# Recognition of a Helical Bacterial Protein by an Antibody Fv: A Case Study

The target was BH0976, a protein from Halalkalibacterium halodurans; the sequence shown may be one domain of it.

Target sequence: MSDYSSRINALNREIGVLNDAISVAQSRRQELAETRRQLVTGKSQLSTDKELIKKPETGEPGSIGTHASNHEGAERSMVLKGHEDLPVQVQEMIDAIDSERDRLQDRIDGHRRSISSKRNTIRHLRERQRIENARKGS

The binder was an antibody Fv, a heavy-chain and a light-chain variable domain, each numbered sequentially along the chain shown.

Starting design, heavy chain then light chain: VH: EVQLVESGGGLVQPGGSLRLSCAASGFTLSRWEIHWVRQAPGKGLEWVAVIDPGDDSTAYADSVKGRFTISADTSKNTAYLQMNSLRAEDTAVYYCARESDVVAMAFAYWGQGTLVTVSS VL: DIQMTQSPSSLSASVGDRVTITCRASQDIGSMLAWYQQKPGKAPKLLIYSASKLQSGVPSRFSGSGSGTDFTLTISSLQPEDFATYYCQQYYWEPLTFGQGTKVEIK

Folding the sequences together gives this model.
């Protein structure tokens, strides 16, 4: 008796492993999508804060006693510099997440192609088994 | 967001023909096996046919082999079941189904079904 | 072809009961078994795949067990929305085949 059942069982176990790998990769992609959303929101807040820092305290011309000193001007300059650096760093994190999500999708696609190939092999083995069973029965 | 919508069911005489459609949205039909499963009134589920998009290979239940043809038009994102030489025992609700995102050939997505009645 | 035999064909149960449905395959199918729920006028809904794995969005009171030829679907505490017909299905190879169904009715 040809051992088609053992070969089919092995292929089905391999499909099971690939399905589990797809499930893990999909879950990781969902986690990264949530993190990405939080970073986009955070980047928007940094842009808003930067615009608030650039605008001096609102006052009519001639306001008294609130004009910036050299020390206060230097402090605002240092804060603006930090805010300019932070949005770039956040964007680099977003870009890294997008690259990782693409890599995970490529892995999922590869696993699906492997599953499809294994299913086609099972179809072939099943047909050979049917032919052998028909020959023995007649 | 994955959706399947069957259409084309109706009343037909024995020996007649009917073509069912399965319109897919939310996914690309050419990347997924599409199956037809039918259910006679008051009865259980019976698998009918499959088309594999990778090589357009097909398989059929013995009860319909030679009479039914499954096909797909990827440009319309639609699968079809051409039913010829219809018999009274082909009377059923016909569902199209797509396999799970995770497990092949377990059906996570189903259409609403379309009724085919074969009667004099 | 692989025949799938469900038991019982129907059962009556009360809300809160533990319900057990069995499915037997005519040959070893490993764990390539799914369970579906179907309500009147509706398409089947996937509950369990790979014999024991819970489909996303399905309540945890549903569980599956078994491998080889003997499989069980368990509803640990039956709820009003669980009155339906349940089908097992093998996906070891084509033709794909279903059990005849088990109707779960209110007592």
């Amino acid at each position: 008796m040809s051992d088609y059942s053992s070969r089919i069982n092995a292929l089905n176990r391999e499909i099971g492993v690939l399905n589990d790998a797809i499930s893990v990769a999909q879950s990781r992609r969902q986690e990264l999508a949530e993190t990405r959303r939080q970073l986009v929101t955070g980047k928007s807040q940094l842009s808003t804060d930067k615009e608030l820092i650039k605008k001096p305290e609102t006052g009519e011309p001639g306001s008294i006693g609130t004009h910036a000193s050299n020390h206060e001007g230097a402090e605002r300059s240092m804060v603006l510099k930090g805010h300019e650096d932070l949005p770039v760093q956040v964007q680099e994190m977003i870009d890294a997440i997008d690259s990782e999500r693409d890599r995970l999708q490529d892995r999922i696609d590869g696993h699906r192609r492997s599953i499809s190939s294994k299913r086609n092999t099972i179809r072939h083995l099943r047909e050979r088994q049917r032919i052998e069973n028909a020959r023995k029965g007649s | 967001e994955v959706q399947l919508v069957e259409s084309g069911g109706g009343l037909v005489q024995p020996g007649g023909s009917l073509r069912l459609s399965c319109a897919a949205s939310g996914f690309t039909l050419s990347r997924w096996e599409i199956h037809w499963v039918r259910q006679a009134p008051g009865k259980g589920l019976e698998w009918v046919a499959v088309i594999d998009p990778g090589d357009d290979s097909t398989a059929y239940a013995d009860s319909v082999k030679g009479r039914f043809t499954i096909s797909a038009d990827t440009s319309k994102n639609t699968a079809y079941l051409q039913m010829n030489s219809l018999r009274a025992e082909d009377t059923a609700v016909y569902y199209c189904a797509r396999e799970s995102d995770v497990v092949a050939m377990a059906f996570a997505y189903w259409g609403q079904g379309t009724l085919v009645t074969v009667s004099s | 072809d692989i025949q799938m035999t469900q038991s019982p064909s129907s059962l009556s149960a009360s809300v809160g009961d533990r319900v057990t449905i069995t499915c037997r395959a005519s040959q070893d199918i490993g764990s390539m078994l799914a369970w579906y729920q179907q309500k009147p006028g509706k398409a089947p809904k996937l509950l369990i795949y790979s014999a024991s794995k819970l489909q996303s969005g399905v309540p945890s009171r549903f569980s599956g067990s078994g491998s080889g030829t003997d499989f069980t679907l368990t509803i640990s505490s039956l709820q009003p929305e669980d009155f339906a017909t349940y089908y097992c299905q093998q996906y070891y190879w084509e033709p794909l085949t279903f059990g005849q169904g088990t109707k779960v009715e209110i007592k």

The starting design sat on a largely helical surface rich in arginine and asparagine. Heavy-chain Glu33 and Glu99 formed salt bridges with target Arg119, and Glu33 also reached target Arg123. Heavy-chain Arg31 paired with target Asp109, Trp32 lay against target Arg112, and the backbone of Val102 hydrogen-bonded to target Asn19. On the light chain, Glu94 paired with target Arg123, while Tyr92 and Trp93 rested on target Ile8. All structures and binding outcomes here are computed estimates, and only experiments could confirm them.

Each mutant below was compared with the running best, which at first was the starting design.

1. The first mutant carried one edit in CDR-H3, heavy-chain E99Q, and was predicted to bind worse. The running best stayed. Glu99 had formed a salt bridge with target Arg119; the glutamine could not be placed with confidence. Glutamine is similar in size but uncharged, so the lost charge is the likely cause.

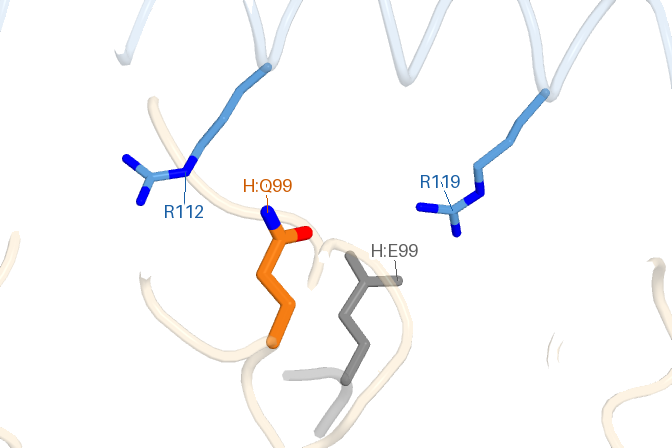
Heavy-chain E99Q (old side chain gray, new one orange), with target Arg112 and Arg119 in blue. Each close-up shows one of several predicted models, with close polar atoms joined by dashes; the description keeps to bonds found in a majority of the models.

2. The next mutant combined heavy-chain D101Q in CDR-H3 with light-chain Y92R in CDR-L3. It was predicted to weaken binding and was set aside. Asp101 had only grazed target Ile22 and Arg112, whereas Tyr92 had rested on target Ile8 and Asn9 and hydrogen-bonded to Asn9. Neither replacement had a reliable modelled position. Both edits made the binder more positive near an arginine-rich surface, which may have hurt, but their effects cannot be separated.

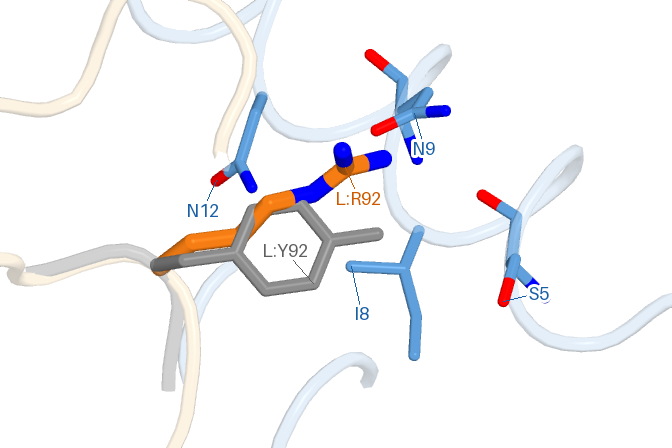
Light-chain Y92R, laid onto the earlier design's pose, with target Ser5, Ile8, Asn9 and Asn12.

3. This mutant joined heavy-chain D52S (CDR-H2), heavy-chain V103I (CDR-H3) and light-chain Y92F (CDR-L3). Its predicted binding was about the same, so the running best was kept. Phe92 gave up the hydrogen bond to target Asn9 and lay on target Asn12 instead. Ile103 settled against target Asn19, while Ser52 made no steady contact. Elsewhere, Glu33 lost its salt bridge with target Arg123. Gains and losses probably offset one another.

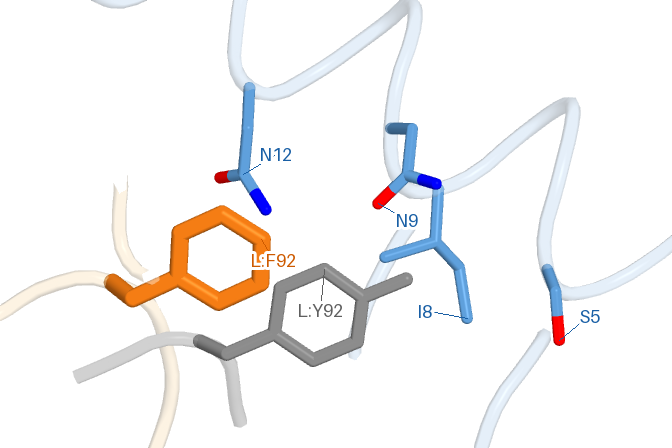
Light-chain Y92F, with target Ser5, Ile8, Asn9 and Asn12.

4. Here heavy-chain R31L in CDR-H1 was paired with light-chain E94K in CDR-L3. The mutant was far less likely to bind, by the model, and was not carried forward. Arg31 had paired with target Asp109, and Glu94 with target Arg123; neither new side chain could be placed reliably. One edit removed a charge and the other reversed one, so lost attraction is a reasonable explanation, though the share due to each is unknown.

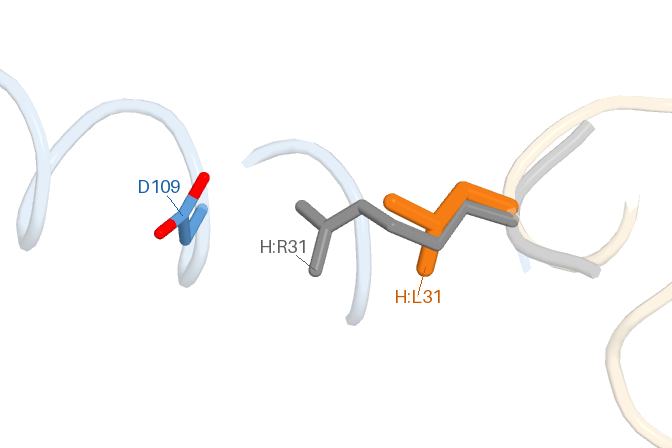
Heavy-chain R31L, laid onto the earlier design's pose, with target Asp109.

5. Heavy-chain D101N and light-chain Y92F, both in CDR-H3 and CDR-L3 respectively, were tried together. The pair was predicted to diminish binding, and the running best stood. The modelled contacts of both new residues were too uncertain to explain the result. Y92F had been tolerated in other company, which hints at the loss of Asp101's charge without proving it.

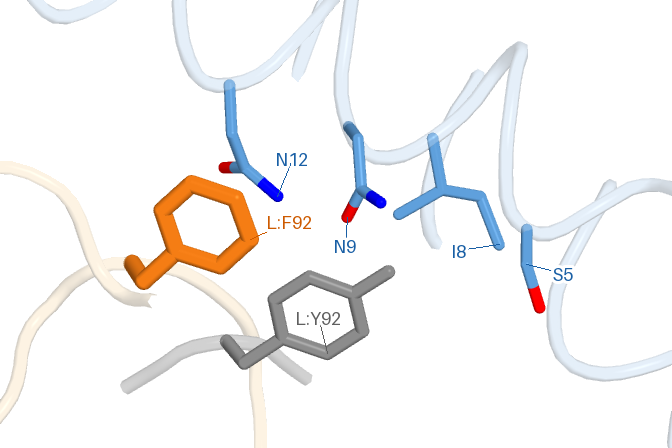
Light-chain Y92F, in the mutant also carrying heavy-chain D101N, with target Ser5, Ile8, Asn9 and Asn12.

6. A single edit in CDR-H3, heavy-chain V102F, was predicted to strengthen binding, and the mutant became the running best. Val102 had contributed a backbone hydrogen bond to target Asn19. Phe102 instead laid its ring against target Ser23 and Gln26, and neighboring Val103 came to rest on Asn19. The larger aromatic side chain probably helped by covering more of the helix surface.

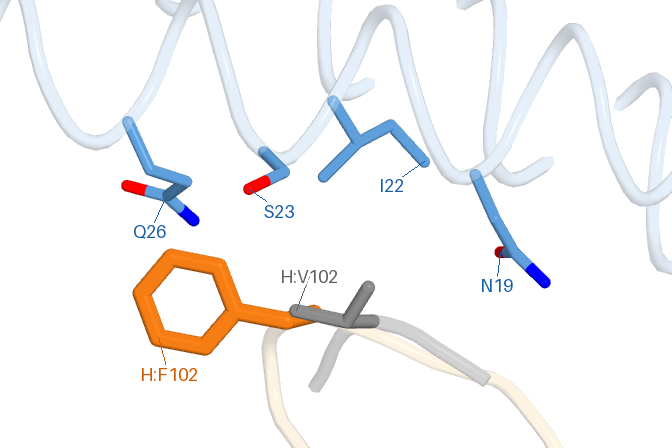
Heavy-chain V102F, with target Asn19, Ile22, Ser23 and Gln26.

7. Three heavy-chain edits followed: S57D in CDR-H2, with D101E and A104T in CDR-H3. Together they were predicted to bind better, and all three were carried forward. Thr104 gained hydrogen bonds to target Asn19 through both side chain and backbone, while still touching target Ile115. Glu101 lay against target Gln26, and its backbone bonded to Gln26 and Arg112. Asp57 made only slight contact. Threonine's added hydroxyl may have contributed, but no single edit can be credited.

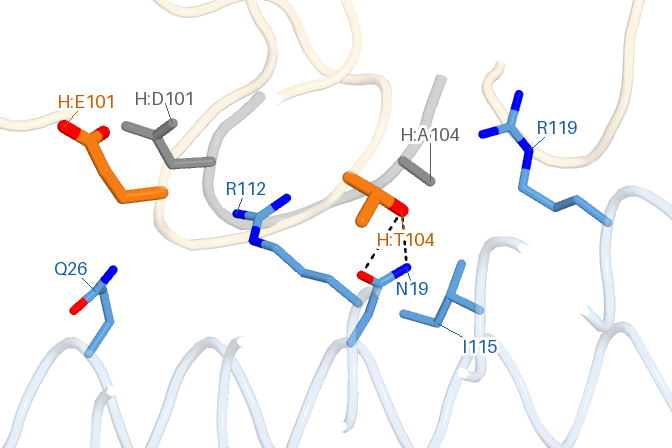
Heavy-chain A104T and D101E, with target Asn19, Gln26, Arg112, Ile115 and Arg119.

8. Light-chain W93D, in CDR-L3, was predicted to boost binding and was kept in the new running best. Trp93 had rested on target Ile8 and Arg126. Asp93 formed a salt bridge with Arg126 and a hydrogen bond to target Asn12, although Tyr92 lost its hydrogen bond to target Asn9. A negative charge beside an arginine probably suited this spot better than a bulky ring.

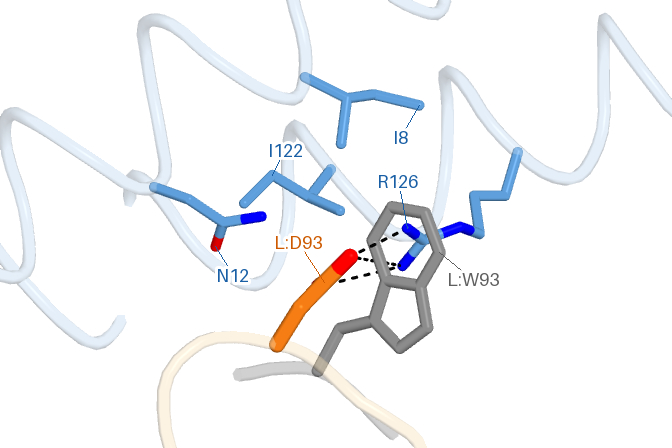
Light-chain W93D, with target Ile8, Asn12, Ile122 and Arg126.

9. Heavy-chain E99D in CDR-H3 left predicted binding about the same, so the running best was retained. By this stage Glu99 was paired with target Arg112, and Asp99 kept that salt bridge. The two acids differ in length but not in charge, which fits the flat result.

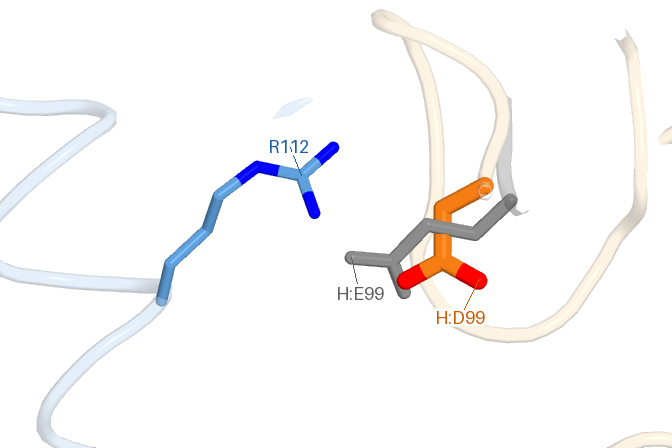
Heavy-chain E99D, with target Arg112.

10. Heavy-chain S100G (CDR-H3) and light-chain D93E (CDR-L3) were introduced together. The mutant was predicted to bind far worse and was dropped. Gly100 preserved the backbone hydrogen bond to target Arg112, but Glu93 only brushed target Asn12 and Arg126, losing the salt bridge that Asp93 had made. The longer acid may have fitted poorly, though S100G could also have contributed.

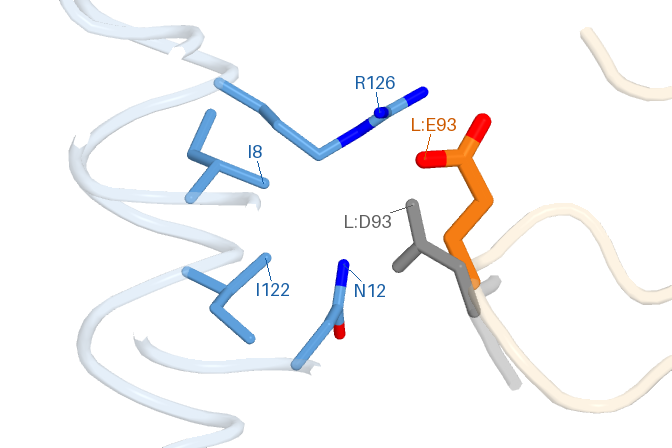
Light-chain D93E, with target Ile8, Asn12, Ile122 and Arg126.

11. Two light-chain edits, Q27T in CDR-L1 and Y49L in the framework, gave no real change in predicted binding, and the running best remained. Residue 27 had no steady contact before or after. Tyr49 had just touched target Ser23, and Leu49 did not. Both positions probably lie at the margin of the interface.

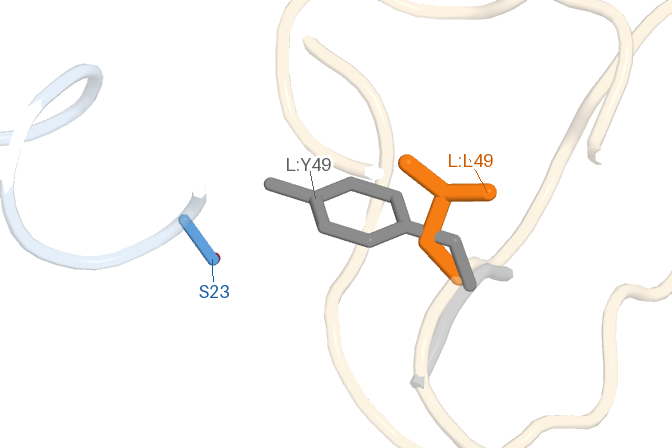
Light-chain Y49L, with target Ser23.

12. Light-chain E94Q, a lone edit in CDR-L3, was predicted to weaken binding, and the running best was unchanged. Glu94 had held target Arg123 in a salt bridge, with its backbone bonded to target Arg126. Gln94 made only faint contact with target Arg119 and Arg126. Heavy-chain Asp57 picked up a salt bridge with Arg123, evidently without making up the difference. Loss of the negative charge is the likely reason.

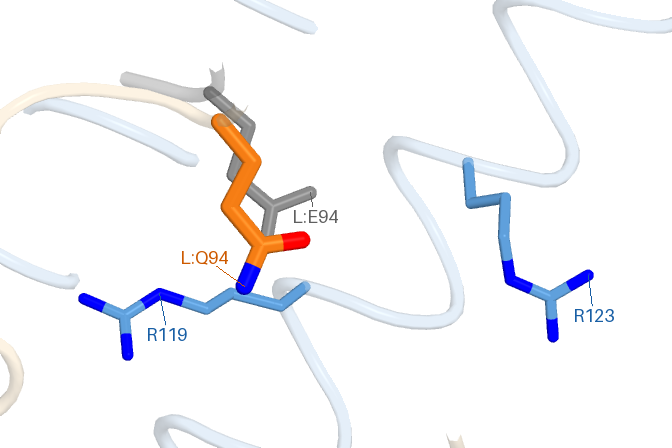
Light-chain E94Q, with target Arg119 and Arg123.

13. Heavy-chain S100E and E101H, adjacent in CDR-H3, made a mutant much less likely to bind, by the model. Neither was carried forward. His101 hydrogen-bonded to target Gln105 and Asp109, but heavy-chain Arg31 lost its salt bridge with Asp109, and Phe102 and Thr104 lost backbone hydrogen bonds. Giving up that charge pair may explain part of the drop; the two edits cannot be told apart.

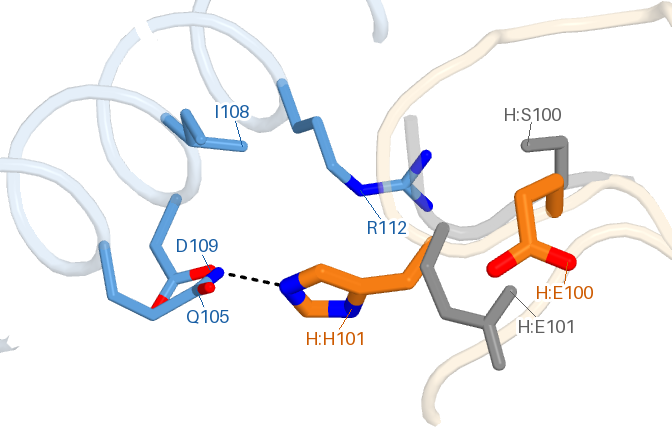
Heavy-chain E101H and S100E, with the old binder laid onto the new pose and target Gln105, Ile108, Asp109 and Arg112.

14. Heavy-chain E101F, alone in CDR-H3, was predicted to bind worse, leaving the running best in place. Phe101 kept the backbone hydrogen bond to target Gln26, added one to Arg112, and spread over Gln26 and Gln30. These contacts do not account for the decline. Losing a negative charge near target arginines is one possible reason.

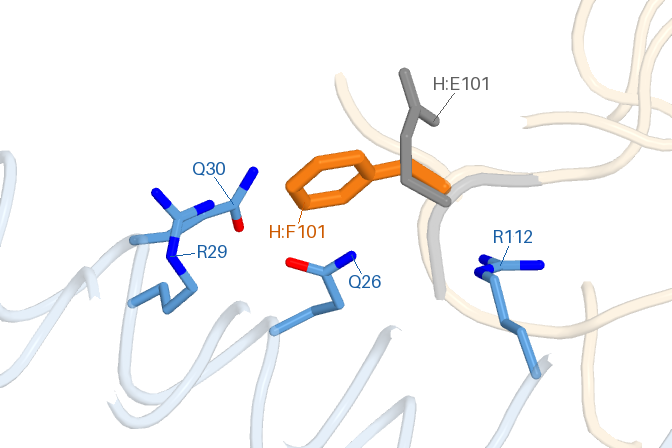
Heavy-chain E101F, with target Gln26, Arg29, Gln30 and Arg112.

15. Heavy-chain E99D returned, now beside M105Y, also in CDR-H3. The mutant was predicted to strengthen binding and became the running best. Asp99 again held target Arg112. Tyr105 stayed against target Arg119, as Met105 had, and added a hydrogen bond to target Arg123. Since E99D alone had changed little against the same running best, the gain points to M105Y, by itself or in concert with E99D; the tyrosine's hydroxyl is a plausible source.

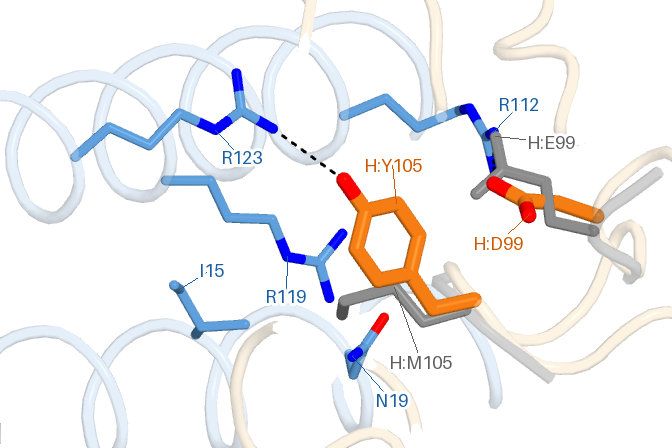
Heavy-chain M105Y and E99D, with target Ile15, Asn19, Arg112, Arg119 and Arg123.

16. Heavy-chain T58W, in CDR-H2, left predicted binding essentially level, and the running best was not replaced. Thr58 and Trp58 alike only skimmed target Arg123. The added bulk apparently found little surface to cover.

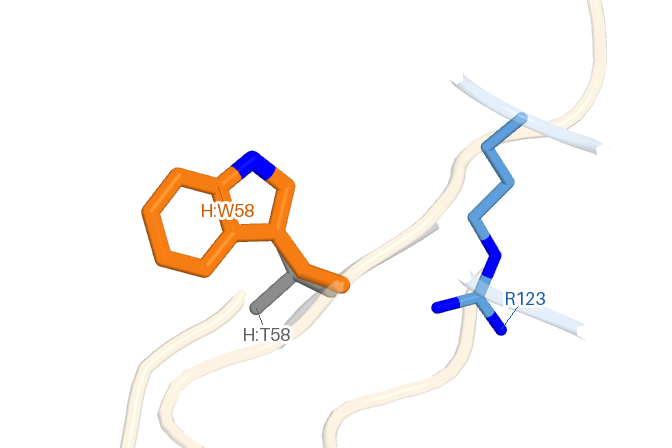
Heavy-chain T58W, with target Arg123.

The overall best was therefore the mutant with heavy-chain E99D and M105Y, built on the edits kept before it. It was predicted to bind far better than the starting design.

Final design, heavy chain then light chain: VH: EVQLVESGGGLVQPGGSLRLSCAASGFTLSRWEIHWVRQAPGKGLEWVAVIDPGDDDTAYADSVKGRFTISADTSKNTAYLQMNSLRAEDTAVYYCARDSEFVTYAFAYWGQGTLVTVSS VL: DIQMTQSPSSLSASVGDRVTITCRASQDIGSMLAWYQQKPGKAPKLLIYSASKLQSGVPSRFSGSGSGTDFTLTISSLQPEDFATYYCQQYYDEPLTFGQGTKVEIK

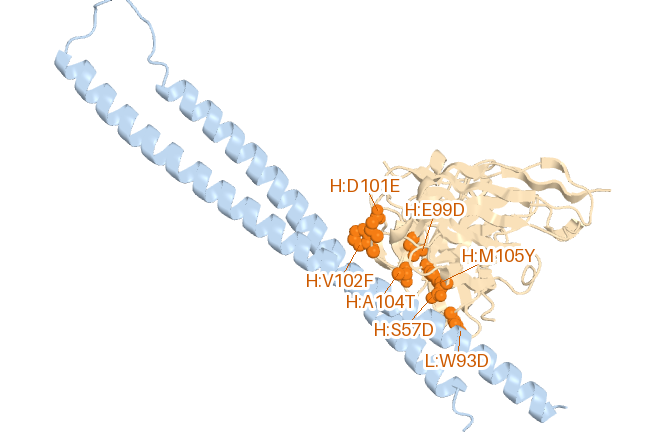
The whole final complex, target pale blue and binder pale orange, with side chains that differ from the start as orange spheres.

What this target wants, as far as the predictions show, is acidic side chains set against its arginines, with CDR-H3 lying along the helices. Heavy-chain position 99 favors an acid, aspartate or glutamate, facing Arg112; neutral glutamine was disfavored. Light-chain position 94 favors glutamate for Arg123, and position 93 favors aspartate for Arg126. Glutamate at 93 looked poor, but only alongside another edit. Heavy-chain position 101 seems to prefer an acid: phenylalanine alone was worse, and asparagine, glutamine and histidine fared badly in combinations.

Between these charges, heavy-chain position 102 favors phenylalanine against Ser23 and Gln26, and position 105 probably favors tyrosine, which reaches Arg119 and Arg123. Threonine at 104 hydrogen-bonds to Asn19, although its benefit was never isolated. Heavy-chain Arg31, opposite Asp109, appears worth keeping, on evidence clouded by paired edits. The predictions favor avoiding neutral or positive replacements where an acid meets an arginine, and expecting little from edits at heavy-chain position 58 or light-chain positions 27 and 49.